Student: The target is an RNA methyltransferase from Alphaproteobacteria: MKKGYFGIGIYQTKEQDNVGTLWRSAMNFGADYIFTIGARYKRQRTDTTKTWRNVPLFEYRDWNDFKAHIPRDAELVFVEQTEDSKPLETAAHPKRAIYILGAEDYGVPTELMRGHQKVQIDTPMCLNVASAGSIVMYDRHLKEMRAKP

The starting minibinder is: MIIERQIYFKGYIIAFSESEDGKYAKAIAFVDLKDVDDVINFMKNKYDNVEKVEVFPTSPDEAMIKFKLKLN

Folding the sequences together gives this model.
Amino acid sequence: MKKGYFGIGIYQTKEQDNVGTLWRSAMNFGADYIFTIGARYKRQRTDTTKTWRNVPLFEYRDWNDFKAHIPRDAELVFVEQTEDSKPLETAAHPKRAIYILGAEDYGVPTELMRGHQKVQIDTPMCLNVASAGSIVMYDRHLKEMRAKP
Amino acid sequence: MIIERQIYFKGYIIAFSESEDGKYAKAIAFVDLKDVDDVINFMKNKYDNVEKVEVFPTSPDEAMIKFKLKLN
């Protein structure tokens, strides 16, 4: 009846290689789209523009632009190690989800995450943002596989 | 025909990518159901190479539209 979907993206990335790596994983795990939030992405056109495959990229100028253009029926899921983030392995993935990863500098500001689902991958050291995204998408994929009749 | 990363119509963003083999562009938009036909017509008027359009209702008043465009 109603179509599920997910998108995944990085808030204020400084490293374009992370976008390319995430993009390849997004294709492999069936993401409907990938995105970036922040003006810095537009100034760093890298080899990633020539390597992406099959998954459209949304480039949002800033958070307000992102919020103004995302579908209303999707649930935001932030990937951050905070005191109140749920462990990823125990989280349920929304049928219509938008996964937001924080960039390497300082993650996503707390006020932007208020009221939304937050998940974490509990590791001794912070993961590379593209690696974290790949793990989240694999977890979604695995849980979908296990839910099939 | 030149593939843009994204374009705008009626406040909607339509985002693009290329297929692995470079033979197709793919596009996606999230739109209100009332505007689905307008967005499809806009794309077909702007591009003469739209090969396939898929409309996926996602909620009572929203849809995801996927486009496939053949590249030369």
């Amino acid at each position: 009846m109603k179509k599920g979907y997910f998108g995944i993206g990085i808030y204020q990335t400084k490293e374009q290689d992370n976008v390319g790596t995430l993009w390849r994983s997004a294709m492999n795990f069936g993401a409907d789209y990938i995105f970036t939030i922040g003006a810095r992405y537009k100034r760093q056109r890298t080899d990633t523009t020539k390597t992406w495959r099959n998954v459209p990229l949304f480039e949002y100028r800033d958070w307000n632009d992102f919020k103004a253009h995302i579908p209303r029926d999707a649930e935001l899921v932030f990937v951050e190690q905070t005191e109140d983030s749920k462990p990823l392995e125990t989280a349920a993935h929304p049928k219509r989800a938008i996964y937001i990863l924080g960039a390497e500098d300082y993650g996503v500001p707390t006020e932007l995450m208020r009221g939304h689902q937050k998940v974490q991958i509990d590791t001794p050291m912070c993961l590379n943002v593209a690696s974290a995204g790949s793990i989240v998408m694999y977890d979604r994929h695995l849980k979908e596989m296990r839910a099939k009749p | 025909m030149i593939i843009e990363r994204q374009i705008y119509f009626k406040g909607y963003i339509i985002a693009f990518s290329e297929s692995e083999d470079g033979k197709y562009a793919k596009a996606i938009a999230f739109v209100d159901l009332k505007d689905v036909d307008d967005v499809i017509n806009f794309m077909k008027n702007k591009y003469d190479n739209v090969e396939k359009v898929e409309v996926f209702p996602t909620s009572p008043d929203e849809a995801m539209i996927k486009f496939k465009l053949k590249l030369n």

Tutor: All structures and mutation effects here are inferred from computational predictions, not measured.

Student: Could the binder mutations R5F and F56R weaken the interaction?

Tutor: Yes, they are predicted to. Loop residue 5 trades a salt bridge with target E59 for packing against W23, Y41, R43 and L57. The new R56 sits near target K3, where like charges may repel. Neither is carried forward.

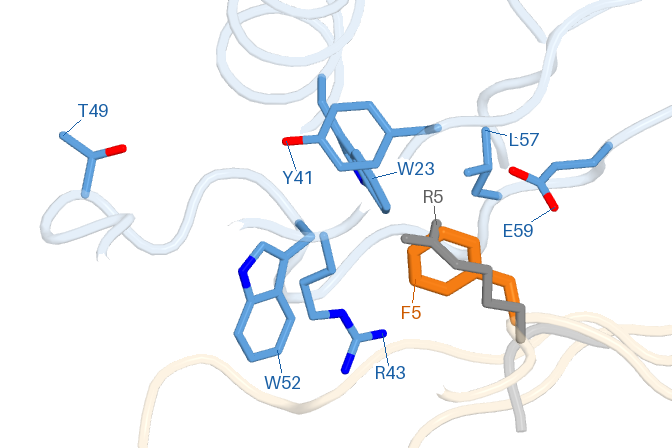
R5F near target W23, Y41 and E59, with the old side chain gray, the new orange and target residues blue. Here and below, any dashes link polar atoms that lie close in one sampled model; the text follows the consensus of the predictions, so the two can differ.

Student: In the next trial, is the K26M, D61P variant tighter or looser?

Tutor: Much looser, by prediction. Strand residue 26 leaves target N54, and loop residue 61 loses its salt bridge with target R72. Proline may also strain that loop.

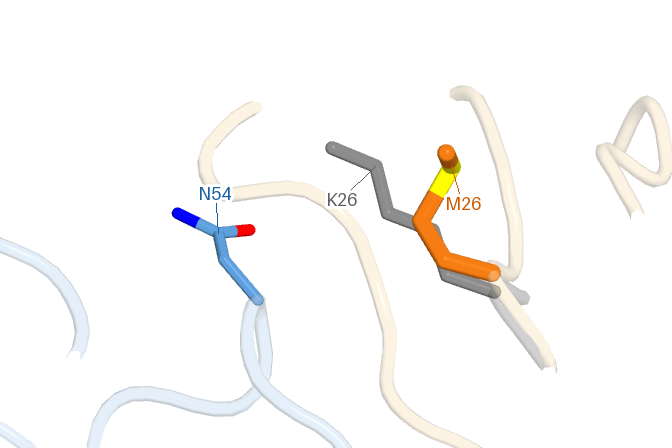
K26M with target N54.

Student: Do R5G and E20F make the binder stick better?

Tutor: No, predicted binding stays roughly level, so the start remains the current lead. Loop residue 20 exchanges packing against target M27 and R53 for a backbone hydrogen bond to N54. G5 gives up the bridge to target E59, suggesting it is dispensable.

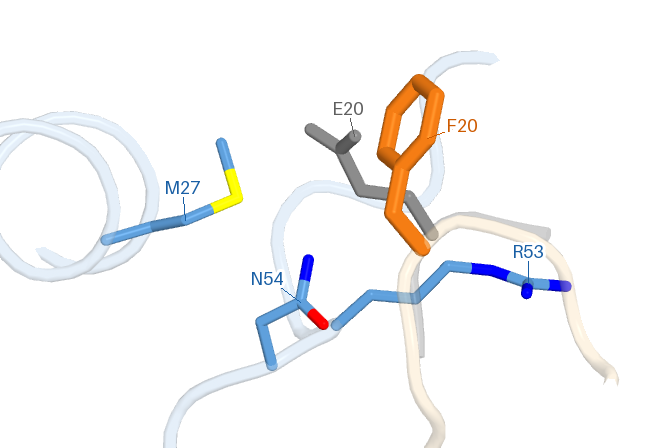
E20F with target M27, R53 and N54.

Student: Could I13Q and F16I, in the binder's second strand, weaken the interaction?

Tutor: Unlikely; they should strengthen it, and this becomes the current lead. Q13 leaves target Y60 and H69, keeps F58, and hydrogen-bonds to the E59 backbone, which isoleucine's side chain cannot do. Residue 16 only grazes the target either way. Binder Q6 moves its hydrogen bond to target L57, and A15 settles against P56 and L57. A better fit along this target strand may explain the pair's gain.

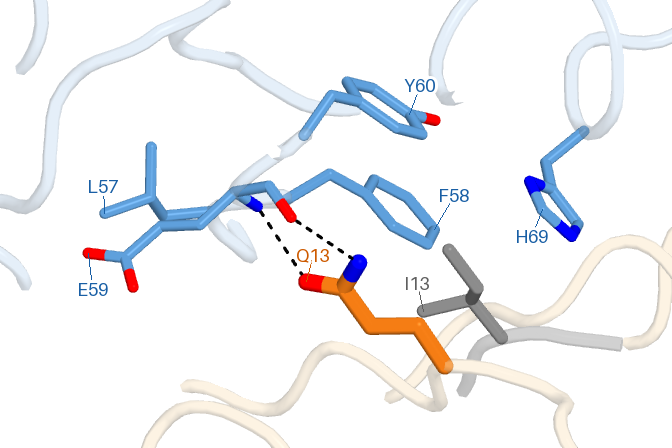
I13Q with target F58, E59, Y60 and H69.

Student: Against the current lead, is Q13R with E18A tighter or looser?

Tutor: Looser, in the model. R13 gains a salt bridge with target D65, but A18, in the same strand, loses one with R53. The binder shifts and Q6 releases target L57, so the losses apparently outweigh the new charge pair.

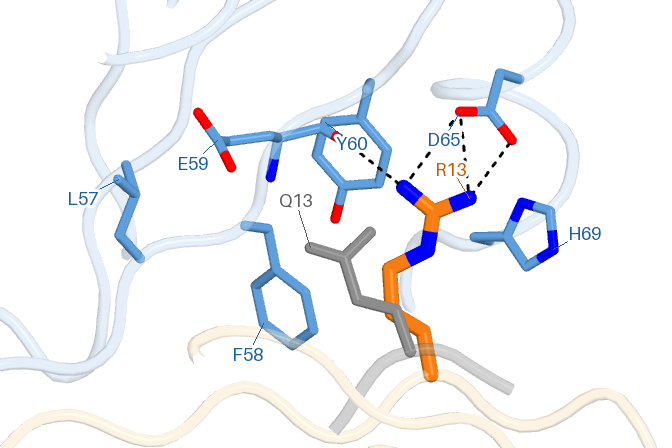
Q13R with target F58, Y60 and D65.

Student: Do Q13I and E62Q improve binding?

Tutor: No, predicted binding worsens. I13 regains target Y60 and H69 but drops the hydrogen bond to E59. In the fifth strand, Q62 replaces a salt bridge to target R72 with a hydrogen bond to its backbone. This trial cannot separate their effects.

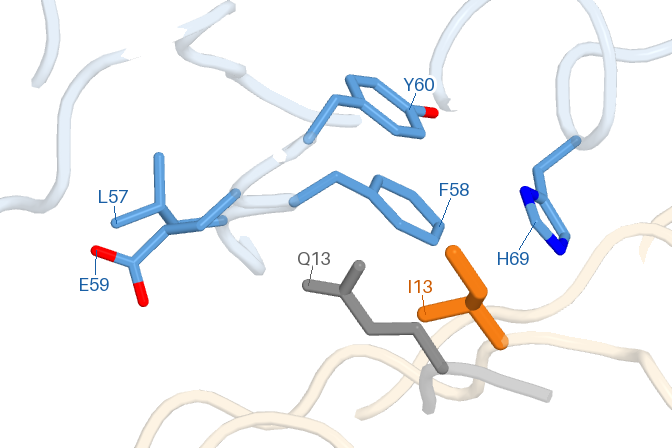
Q13I with target E59, Y60 and H69.

Student: Could E18Q and F56I weaken the interaction?

Tutor: Yes, the predicted drop is large. I56, in the fourth strand, rests against target K3, but Q18 loses both the R53 salt bridge and backbone pairing with N54 as the binder shifts. Both replacements of E18 accompany losses, hinting that its charge helps.

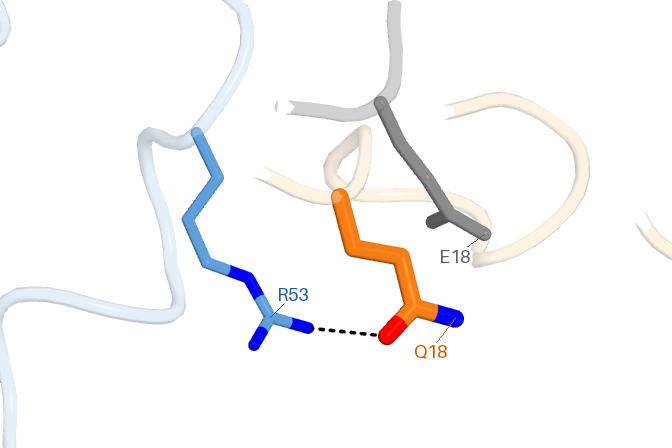
E18Q with target R53.

Student: Is the A29Y, T58Y variant tighter or looser?

Tutor: The prediction is far looser. Y29, in the third strand, makes no lasting contact. Residue 58 abandons target P71 and backbone pairing with D73 for G4, Y5 and R96. The bulky rings may push the binder into its altered position.

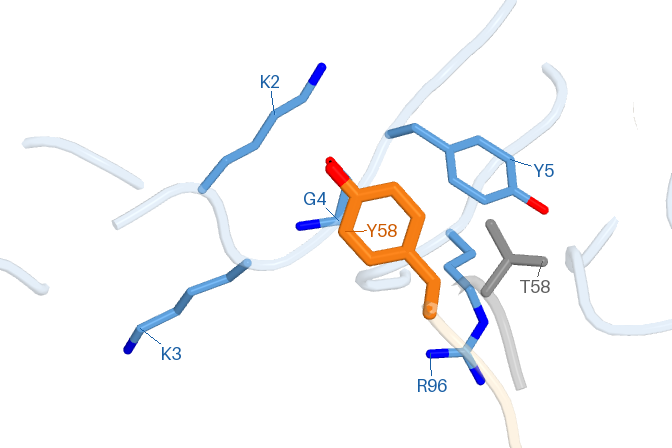
T58Y with target G4, Y5 and R96, the old binder overlaid on the new pose.

Student: Do A15W and S17W make it stick better?

Tutor: No, expected binding is much worse. In the second strand, W15 loses target P56 while reaching E59, and W17 loses hydrogen bonds to the N54 and V55 backbone. The binder moves, suggesting too little room for both tryptophans.

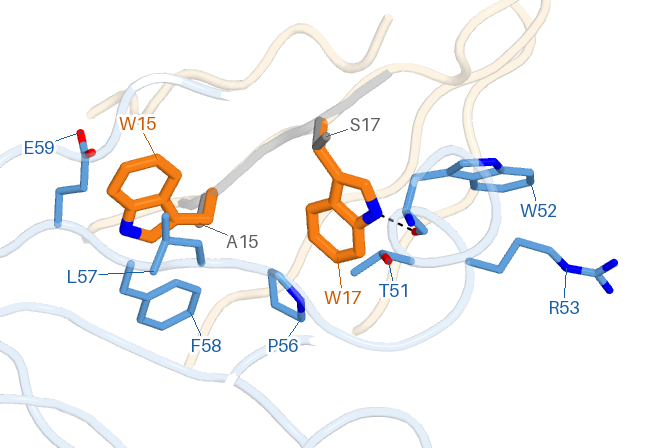
S17W and A15W along target W52 to E59, the old binder overlaid on the new pose.

Student: Could I28K and M64Y weaken the interaction?

Tutor: Yes, severely, the model suggests; it cannot place the binder reliably. In the current lead, strand residues I28 and M64 cover target Y33, P56, F58 and Y5. A charged lysine probably suits that hydrophobic patch poorly, though tyrosine's bulk could also matter.

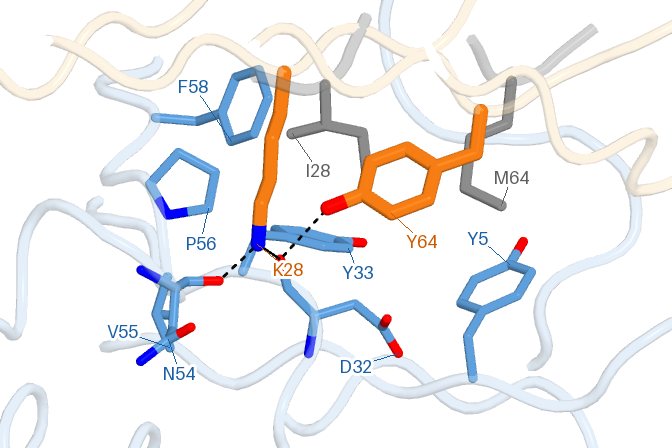
I28K and M64Y with target Y5, Y33, P56 and F58.

Student: Is R5M with F30A tighter or looser?

Tutor: Predicted to be far looser, with no dependable binding arrangement. In the current lead, R5 hydrogen-bonds to the backbone of target Y41, while third-strand F30 lies against Y33, F58 and P71. Methionine cannot donate that bond, and alanine probably leaves a gap.

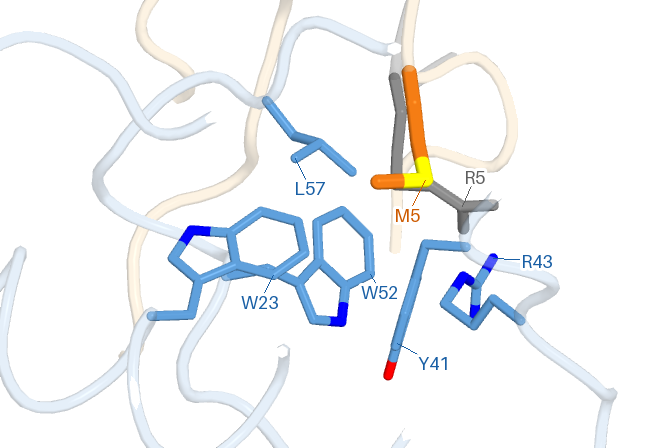
R5M with target Y41, R43 and W52.

Student: Do Q13I and E20G improve binding?

Tutor: No, computed binding is about unchanged, and the current lead stays. I13 again swaps the bond to target E59 for hydrophobic contact, G20 loses its bond to N54, and the binder shifts. Binder D32 gains a salt bridge with target R72, perhaps compensating. Glutamine at 13 thus seems replaceable in some settings.

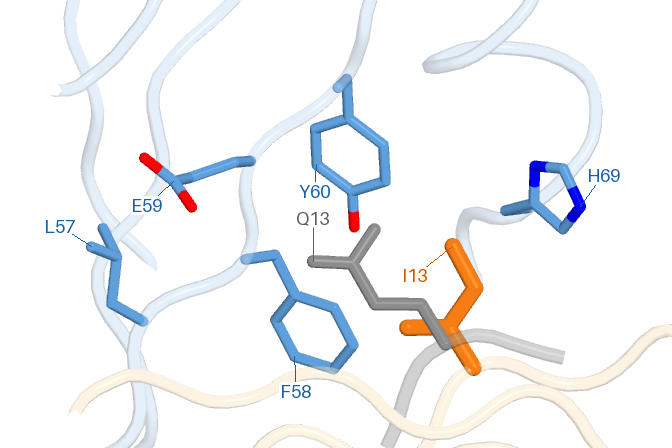
Q13I with target F58, Y60 and H69.

Student: Could R5M and P57A weaken the interaction?

Tutor: Yes, the expected loss is large, and the binder's placement becomes uncertain. In the current lead, P57 in the fourth strand makes a backbone hydrogen bond to target R96, and its rigidity may help. R5M features in both recent collapses, but never alone, and the starting design tolerated glycine there alongside E20F.

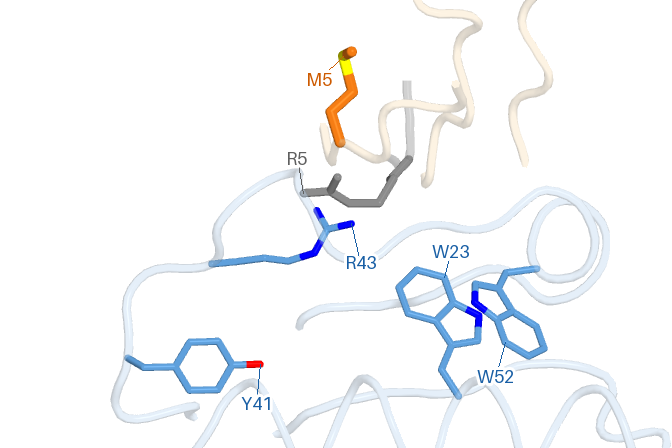
R5M with target W23, Y41, R43 and W52.

Student: Is the S17A, E62Q variant tighter or looser?

Tutor: Tighter, by prediction, and it becomes the current lead. A17 gives up serine's hydrogen bonds but nestles against target N54, V55 and P56. Q62 loses the salt bridge, yet bonds to the backbone of target I70 and R72 and contacts P71. Since E62Q fared worse alongside Q13I, its value may depend on context, or A17 may supply the gain.

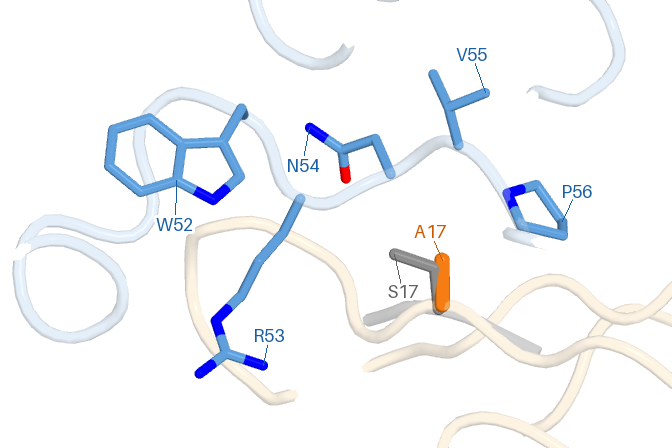
S17A with target N54, V55 and P56.

Student: Do Q6L and A29W make the binder stick better?

Tutor: No, modelled binding is far worse. L6, in the first strand, still touches target E59 but cannot keep glutamine's hydrogen bond to the L57 backbone. Binder E18 also loses its bridge to target R53. W29 only skims target F58, as alanine did, so its contacts explain little.

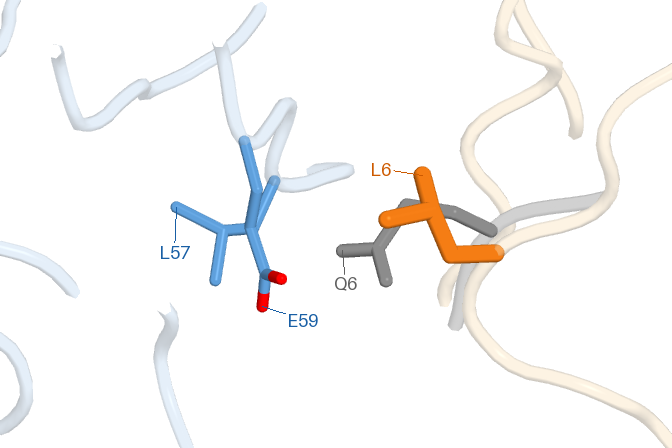
Q6L with target L57 and E59.

Student: Could D61Q and K66N weaken the interaction?

Tutor: Unlikely; it should stay similar, and neither is kept. Residue 61 already has little target contact. N66, in the fifth strand, loses the salt bridge with target D32, which therefore looks optional, although binder K26 gains contact with target P56.

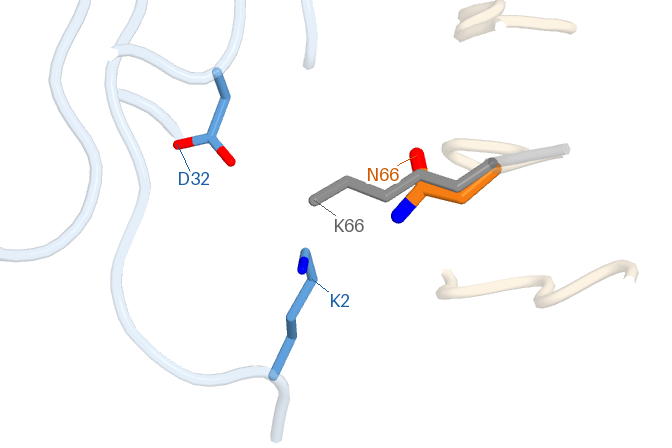
K66N with target K2 and D32.

Student: Which design is best overall?

Tutor: The one carrying I13Q, F16I, S17A and E62Q, predicted to bind far better than the start: MIIERQIYFKGYQIAIAESEDGKYAKAIAFVDLKDVDDVINFMKNKYDNVEKVEVFPTSPDQAMIKFKLKLN

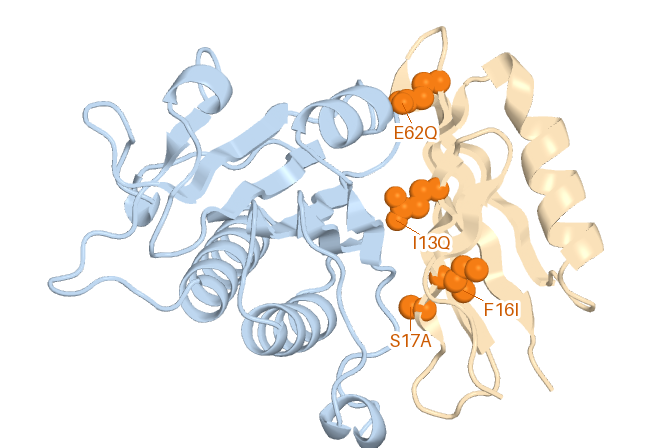
The final complex, with the target pale blue, the binder pale orange and changed side chains as orange spheres.

Student: What does this target want from a binder?

Tutor: The predictions favor hydrophobic I28 and F30 over target Y33, P56, F58 and P71, with M64 against target Y5. They favor small residues at binder positions 15 and 17, close to the target's N54 to F58 stretch.

Around that core, they favor polar groups reaching the target's backbone: Q6 to L57, Q13 to E59, Q62 to I70 and R72, and, in the later designs, R5 to Y41. Binder T58 pairs its backbone with target D73, and E18 offers a negative charge to target R53, while the salt bridge from K66 seems expendable.

They disfavor large aromatics at 15, 17, 29 and 58, charge at 28, shrinking F30, and removing the polar groups at 6 or 18. Because the mutations come in pairs, each single-position preference remains an inference.